# Designing an antibody Fv against an Actinomadura NHLP leader peptide

The target is an NHLP leader peptide family natural product from an unclassified Actinomadura. Nothing here is measured: structures and binding effects alike are computational predictions.

Target sequence: MPYETEIRDRLIARAMRDHDFRELLLTSAADACQEELGLIPPGCDVRVVADRRDVIHIVVPAQPDGDGP

Starting design: VH: EVQLVESGGGLVQPGGSLKLSCAASGFTITDDWIHWVRQASGKGLEWVGRIKTKTRNYATAYAASMRGRLTISRDDSKNTAFLQMNSLKSDDTAMYYCVIKGWGAPPQWGQGTLVTVSS VL: DIVMTQSPLSLSVTPGEPASISCRSSQSLDGDDDLINLEWYLQKPGQSPQPLIYLGKYRFSGVPDRFSGSGSGTDFTLKIIRVEAEDAGTYYCMQQYGTQKTFGQGTRLEIK

Predicted structure:
């Protein structure tokens, strides 16, 4: 999805200033997206985790589709 | 295939009631807010209301002009949303659409169901 | 309610020429970022509306790249770089800033 960074930053910014929204985002990403953006971002699955000092989150980037030989 | 189909429109007299249905196929509506939008013949689009998910206690909101006359509901087990309209007036005559802006797809609009309020 | 005012209400464009449709809101739709709580739709004659743009600038899947959305504050624009025959219809903007959603009155695009 080409603009995922901007959408992610928007949702995080709202969660940092609104505790009730933070809880919604953690419990139902679909409802949080519809609340803040008016839709669930097309073509993507929105996954949310709470960061904690005792947890390391590793996000492995997708491999690009290869051009065949 | 993803599809929304509205039904339940028809001719009704002023003061009457009508219940519209919006049936989804090809996807499950449980995570989606369901909106209703209407359009009088030759006129623009008008948002009517929406219902949230079970997680949000099916909370509803309605256009101010329609408050008190509408009830939006859903039955997720039947993959269907409903619009109950009461105390209908002639200016409620319009095509009624359901709209879902959900998972993995562009917003889905049904084909509409026509409501005619006439003596 | 946020009032959305479109202009022009009608325009006629020769195929291959650009078109520009304006939408103005009665209050700012800006957040603290570049994302606008605004969508654009096209309704072709005899059809349900179809989505074009979300968050003011992103095209939905399947929408040709000749369509672009822009704007900020209270002024928003949908542009079509080179109009094609299938672009004929009525274009609507819709704000999603508040609980109450409102559409512009529509802009009819005719192809000569």

Residues are numbered sequentially along each chain. The Fv's are marked heavy or light.

Heavy CDR-H1 and CDR-H2 sit against the target's helical D31, Q34 and E35. Light CDR-L1 and CDR-L2 cover target Y3 and helix residues E6, I7 and R10. The target loop from G38 to P42 meets both chains, including heavy CDR-H3.

## Heavy G102I, light D34G and light Q96N

How do these three mutations fare against the starting design?

The candidate comes out behind in the prediction and has no reliable pose. Originally, heavy G102 grazes target I40, light D34 sits near the like-charged target E6, and light Q96 rests on target G38. Without a pose, the cause is unclear.

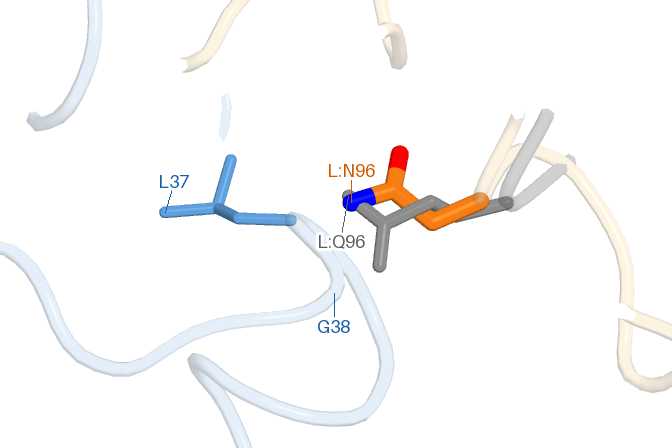
Light Q96N by target L37 and G38, with the old side chain gray, the new orange and target residues blue. In every panel, a dashed line is a polar contact in that particular model; some don't hold up in repeat predictions, and the text doesn't count them.

## Heavy T55L and G102N

What happens with leucine in CDR-H2 and asparagine in CDR-H3?

Binding is less likely, by the model, and placement is uncertain. Heavy T55 originally just brushes target S28 and D31. Both replacements of heavy G102 accompany a lost pose, so glycine's smallness or flexibility may matter, though neither is tested alone.

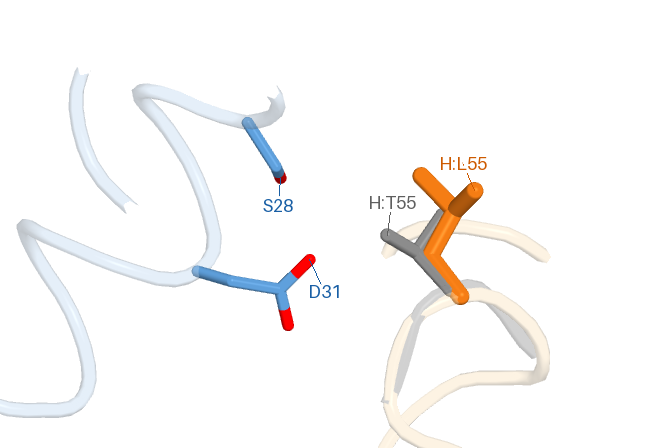
Heavy T55L with target S28 and D31.

## Heavy T55Y and light Y54W

What do two larger, aromatic side chains do?

The prediction is about level, so the starting design stays. Heavy Y55 lies against target S28. In the framework, light W54 keeps target L39 and P42 and adds Y3, I7 and P41. However, light L35 and L55 lose target I7, and heavy W103 loses target I40, perhaps cancelling the gains.

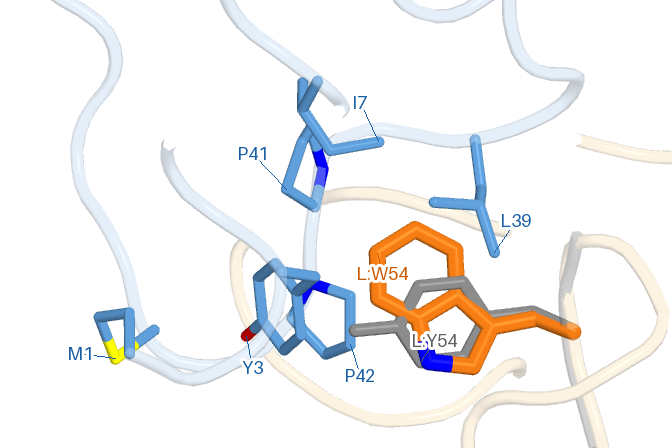
Light Y54W among target Y3, I7, L39, P41 and P42.

## Heavy T53N and light K57E

How does the model treat a mutation in each chain's second CDR?

The pair is computed to be unfavorable, with no dependable pose. Heavy T53 originally hydrogen-bonds to target D31, and light K57 forms a salt bridge with target E6. Glutamate could turn that attraction into repulsion.

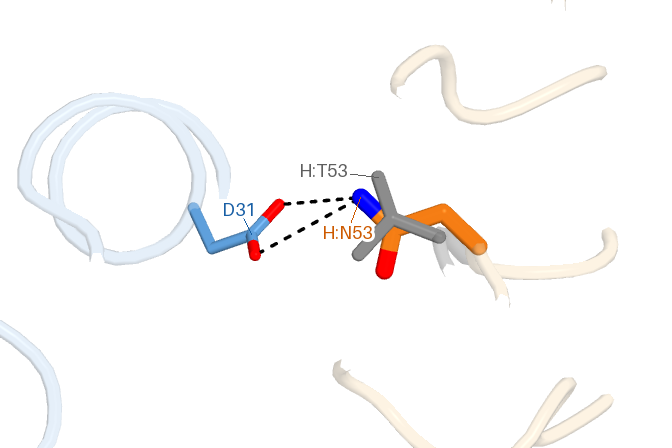
Heavy T53N beside target D31.

## Heavy D32F and W103D

What if CDR-H1 gains a ring while CDR-H3 loses one?

This candidate comes out ahead in the prediction, and both mutations carry forward. Heavy F32 packs against target I40, which the aspartate only skimmed. Heavy D103 trades tryptophan's contacts with target A30, I40 and D45 for P42, and light N37 gains a hydrogen bond to target E36's backbone. Phenylalanine plausibly takes over covering the hydrophobic I40, but the credit cannot be divided.

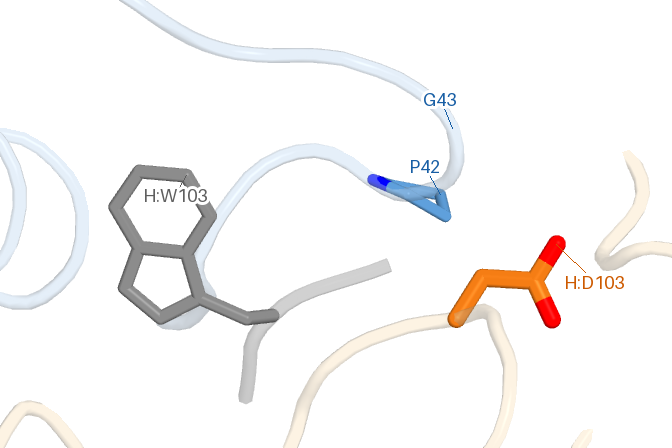
Heavy W103D near target P42 and G43, with the old binder laid onto the new pose.

## Light L35D, K57N and Y58V

How do these light-chain mutations compare with the best design so far?

They come out behind in the prediction. Light D35 forms a salt bridge with target R10, but light D33 loses its own. The new aspartate also abandons leucine's packing on target E6 and I7 and lies near the acidic E36. Light N57 and V58 drop their bonds to target E6.

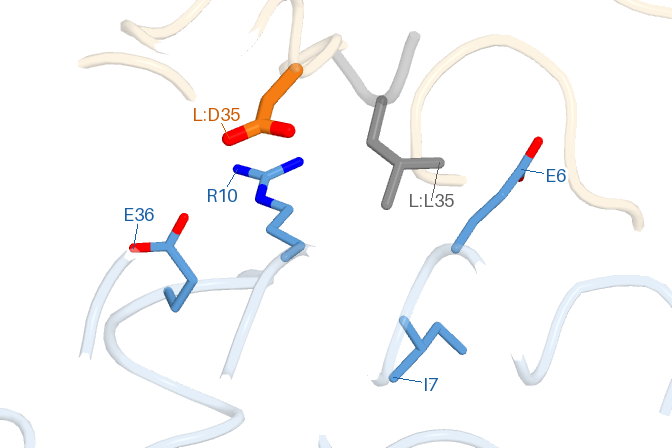
Light L35D with target E6, I7, R10 and E36.

## Heavy T53R and light L35E

What follows from adding two long, charged side chains?

The candidate is far less likely to bind, by the model, and cannot be placed reliably. Although arginine might seem to complement target D31, and glutamate target R10, the close fit of heavy T53 and light L35 may matter more.

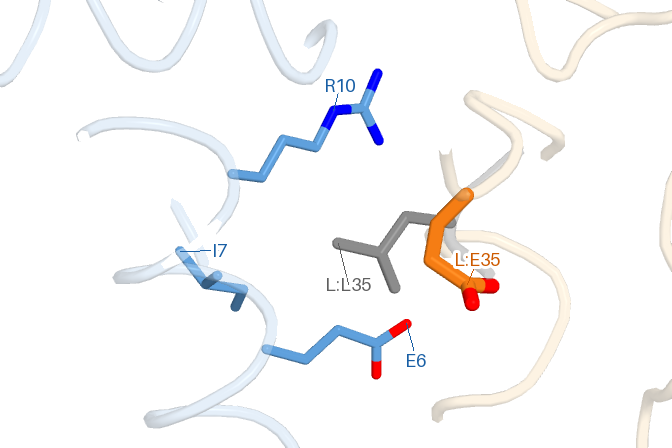
Light L35E by target E6, I7 and R10.

## Heavy K101V, heavy D103N and light Y58S

Where does this trio in CDR-H3 and CDR-L2 land?

It falls behind in the prediction. Heavy V101 still touches target L39, but heavy N103 leaves target P42 and light S58 scarcely reaches target Y3. Heavy F32 also loses target I40, and light K57 its salt bridge, suggesting a generally looser fit.

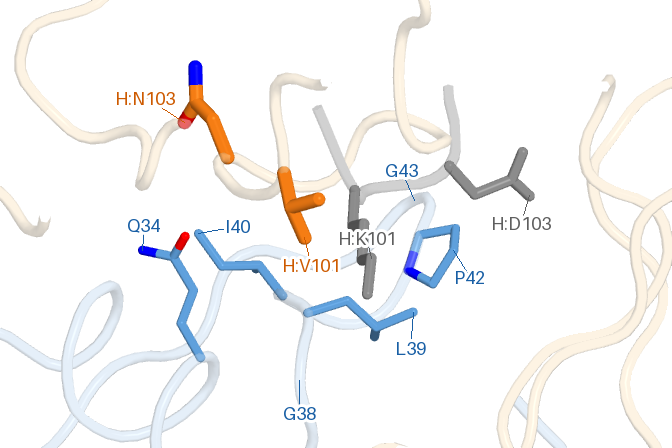
Heavy K101V and D103N near target L39, I40 and P42.

## Heavy K101I, light L35G and light Y58S

What about isoleucine in CDR-H3 with two smaller light-chain residues?

These are computed to be strongly unfavorable, and no trustworthy pose emerges. Glycine removes the side chain that covers target E6, I7 and R10, a plausible cost, though the other mutations may contribute.

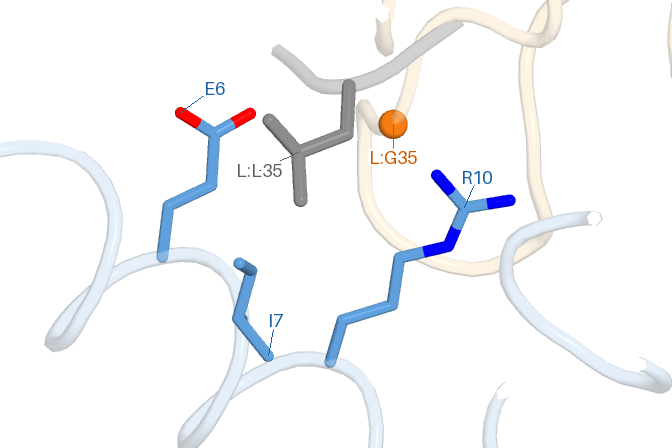
Light L35G against target E6, I7 and R10.

## Heavy W33K and light Y58W

What comes of removing one tryptophan and introducing another?

The candidate comes out far behind in the prediction, its position unresolved. Heavy W33 hydrogen-bonds to target D31 and lies against Q34 and E35. Lysine matches the local acidity but probably cannot replace that broad ring. The share of light W58 is unknown.

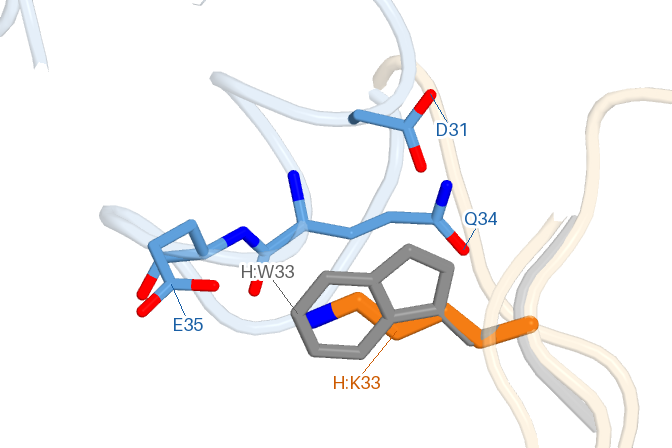
Heavy W33K near target D31, Q34 and E35, with the variant laid onto the earlier design's pose.

## Heavy D31G, heavy D103N and light Y58N

How does the Fv do with a glycine and two asparagines?

By the model, it is less likely to bind. Heavy G31 keeps the backbone hydrogen bond to target Q34 but loses packing on A30. Heavy N103 again leaves target P42, while light N58 holds target Y3 without bonding to E6. Small losses may be adding up.

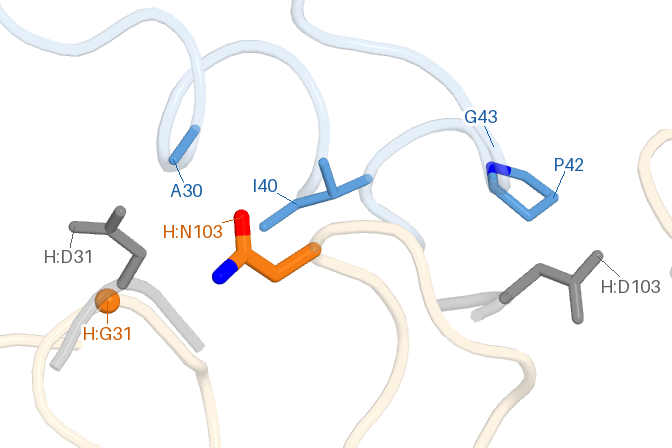
Heavy D31G and D103N with target A30, I40 and P42.

## Heavy I34L and light G31K

What does a mutation in each chain's first CDR do?

The pair is computed to be favorable and joins the best design so far. Neither original residue steadily touches the target, nor does heavy L34. Light K31 forms a salt bridge with target E36 and packs against R10 despite their shared charge. That bridge is the likeliest explanation, although leucine could act indirectly.

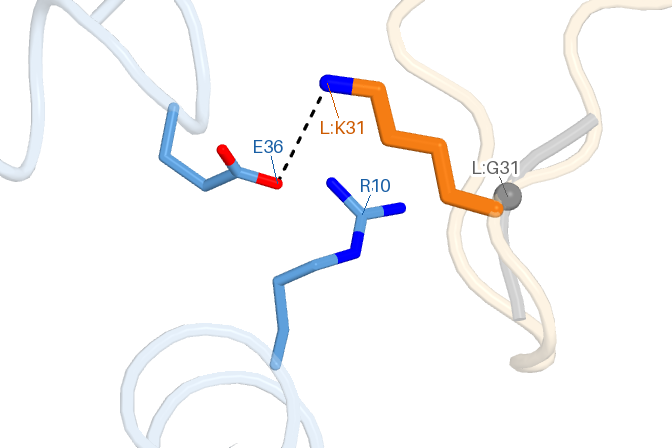
Light G31K with target R10 and E36.

## Heavy A105D, light Y58I and light Q96N

How does the design respond to changes in CDR-H3, CDR-L2 and CDR-L3?

It comes out ahead in the prediction, and all three are kept. Light I58 packs on target Y3, giving up tyrosine's hydrogen bond to E6. Heavy D105 has no lasting contact, and light N96 retreats from target G38. The gain may arise nearby: light D32 now pairs with target R17, and light K57 packs on target Y3. No single mutation can be credited.

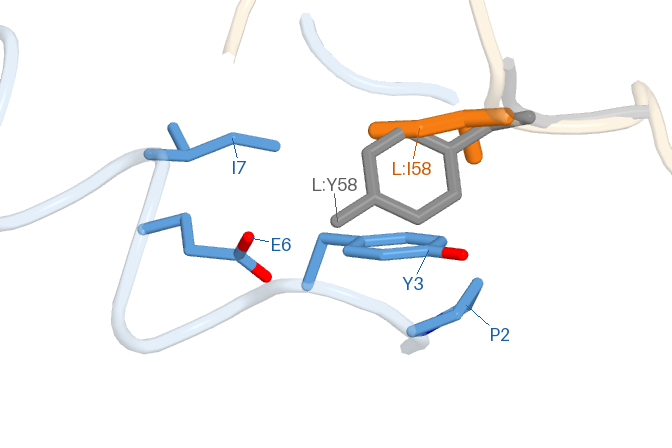
Light Y58I beside target P2, Y3, E6 and I7.

## Heavy D31G, heavy F32Y and light L35W

What is the effect of reshaping CDR-H1 and CDR-L1 together?

The candidate is much less likely to bind, by the model. Heavy G31 loses target A30, while heavy Y32 retains target I40. Light W35 covers the same residues as leucine but loses the backbone hydrogen bond to target R10. Light K31 and D33 also stop packing on that arginine, suggesting crowding.

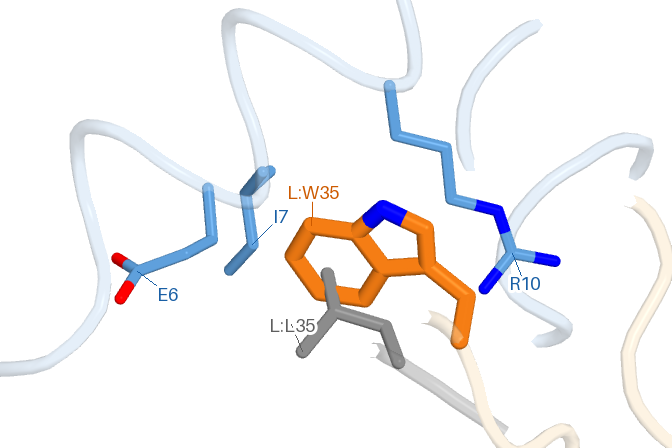
Light L35W against target E6, I7 and R10.

## Light L35M and K57S

How do methionine and serine fare in these light-chain loops?

They are computed to be unfavorable. Light M35 preserves leucine's contacts, whereas light S57 loses the salt bridge to target E6 and hardly reaches Y3. Losing lysine is the likelier cause, consistent with its other replacements.

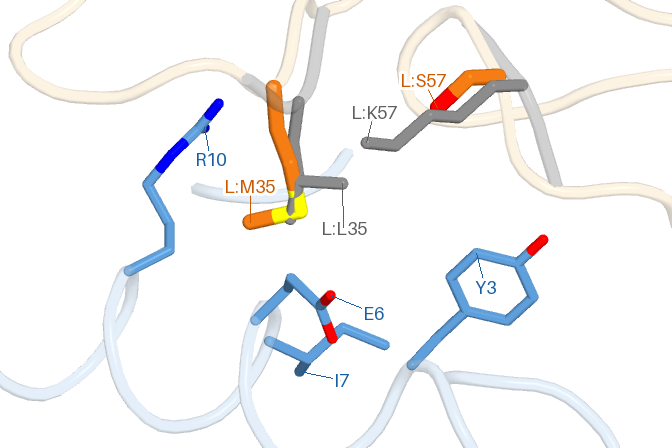
Light L35M and K57S with target Y3, E6, I7 and R10.

## Heavy T55R and light Y54L

What about arginine in CDR-H2 with leucine in the light framework?

This candidate trails in the prediction. Heavy R55 gains a hydrogen bond to target T27's backbone and packs on S28. Light L54 keeps target L39 and P42, but light F60 loses L39. An aromatic ring at light 54 may support this patch better.

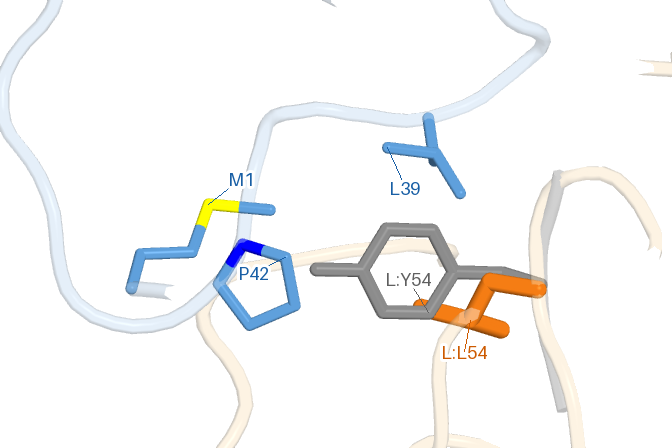
Light Y54L near target M1, L39 and P42.

## The final design

The overall best carries heavy D32F, I34L, W103D and A105D with light G31K, Y58I and Q96N. It comes out far ahead of the start in the prediction, with a moderately confident interface.

Final sequence: VH: EVQLVESGGGLVQPGGSLKLSCAASGFTITDFWLHWVRQASGKGLEWVGRIKTKTRNYATAYAASMRGRLTISRDDSKNTAFLQMNSLKSDDTAMYYCVIKGDGDPPQWGQGTLVTVSS VL: DIVMTQSPLSLSVTPGEPASISCRSSQSLDKDDDLINLEWYLQKPGQSPQPLIYLGKIRFSGVPDRFSGSGSGTDFTLKIIRVEAEDAGTYYCMQNYGTQKTFGQGTRLEIK

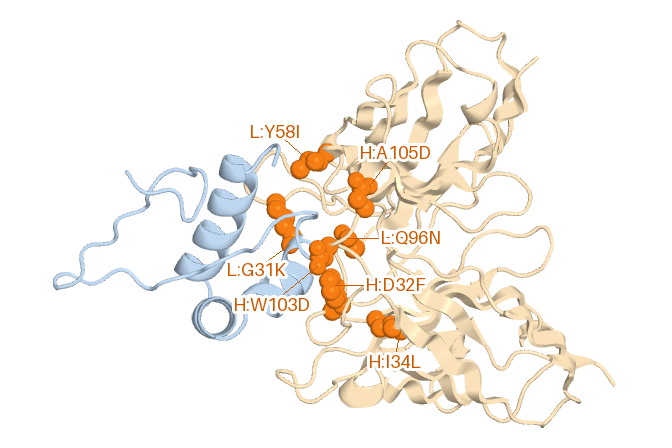
The final complex, target pale blue and binder pale orange, with side chains that differ from the start as orange spheres.

## What this target wants

The predictions favor hydrophobic cover: heavy F32 on target I40, light Y54 and F60 on target L39 and P42, light L35 on target I7, and light I58 on target Y3. Around target D31, Q34 and E35, they favor keeping heavy W33's ring and heavy T53's small hydroxyl side chain.

They also favor well-placed charges: lysines at heavy 52, light 31 and light 57 for target E35, E36 and E6, respectively, and aspartates at light 33 and 32 for target R10 and R17.

Although the evidence comes from combined mutations, the predictions argue against replacing heavy G102 or light K57, putting charge, glycine or a bulky ring at light 35, and trading a snug fit for an apparent charge match.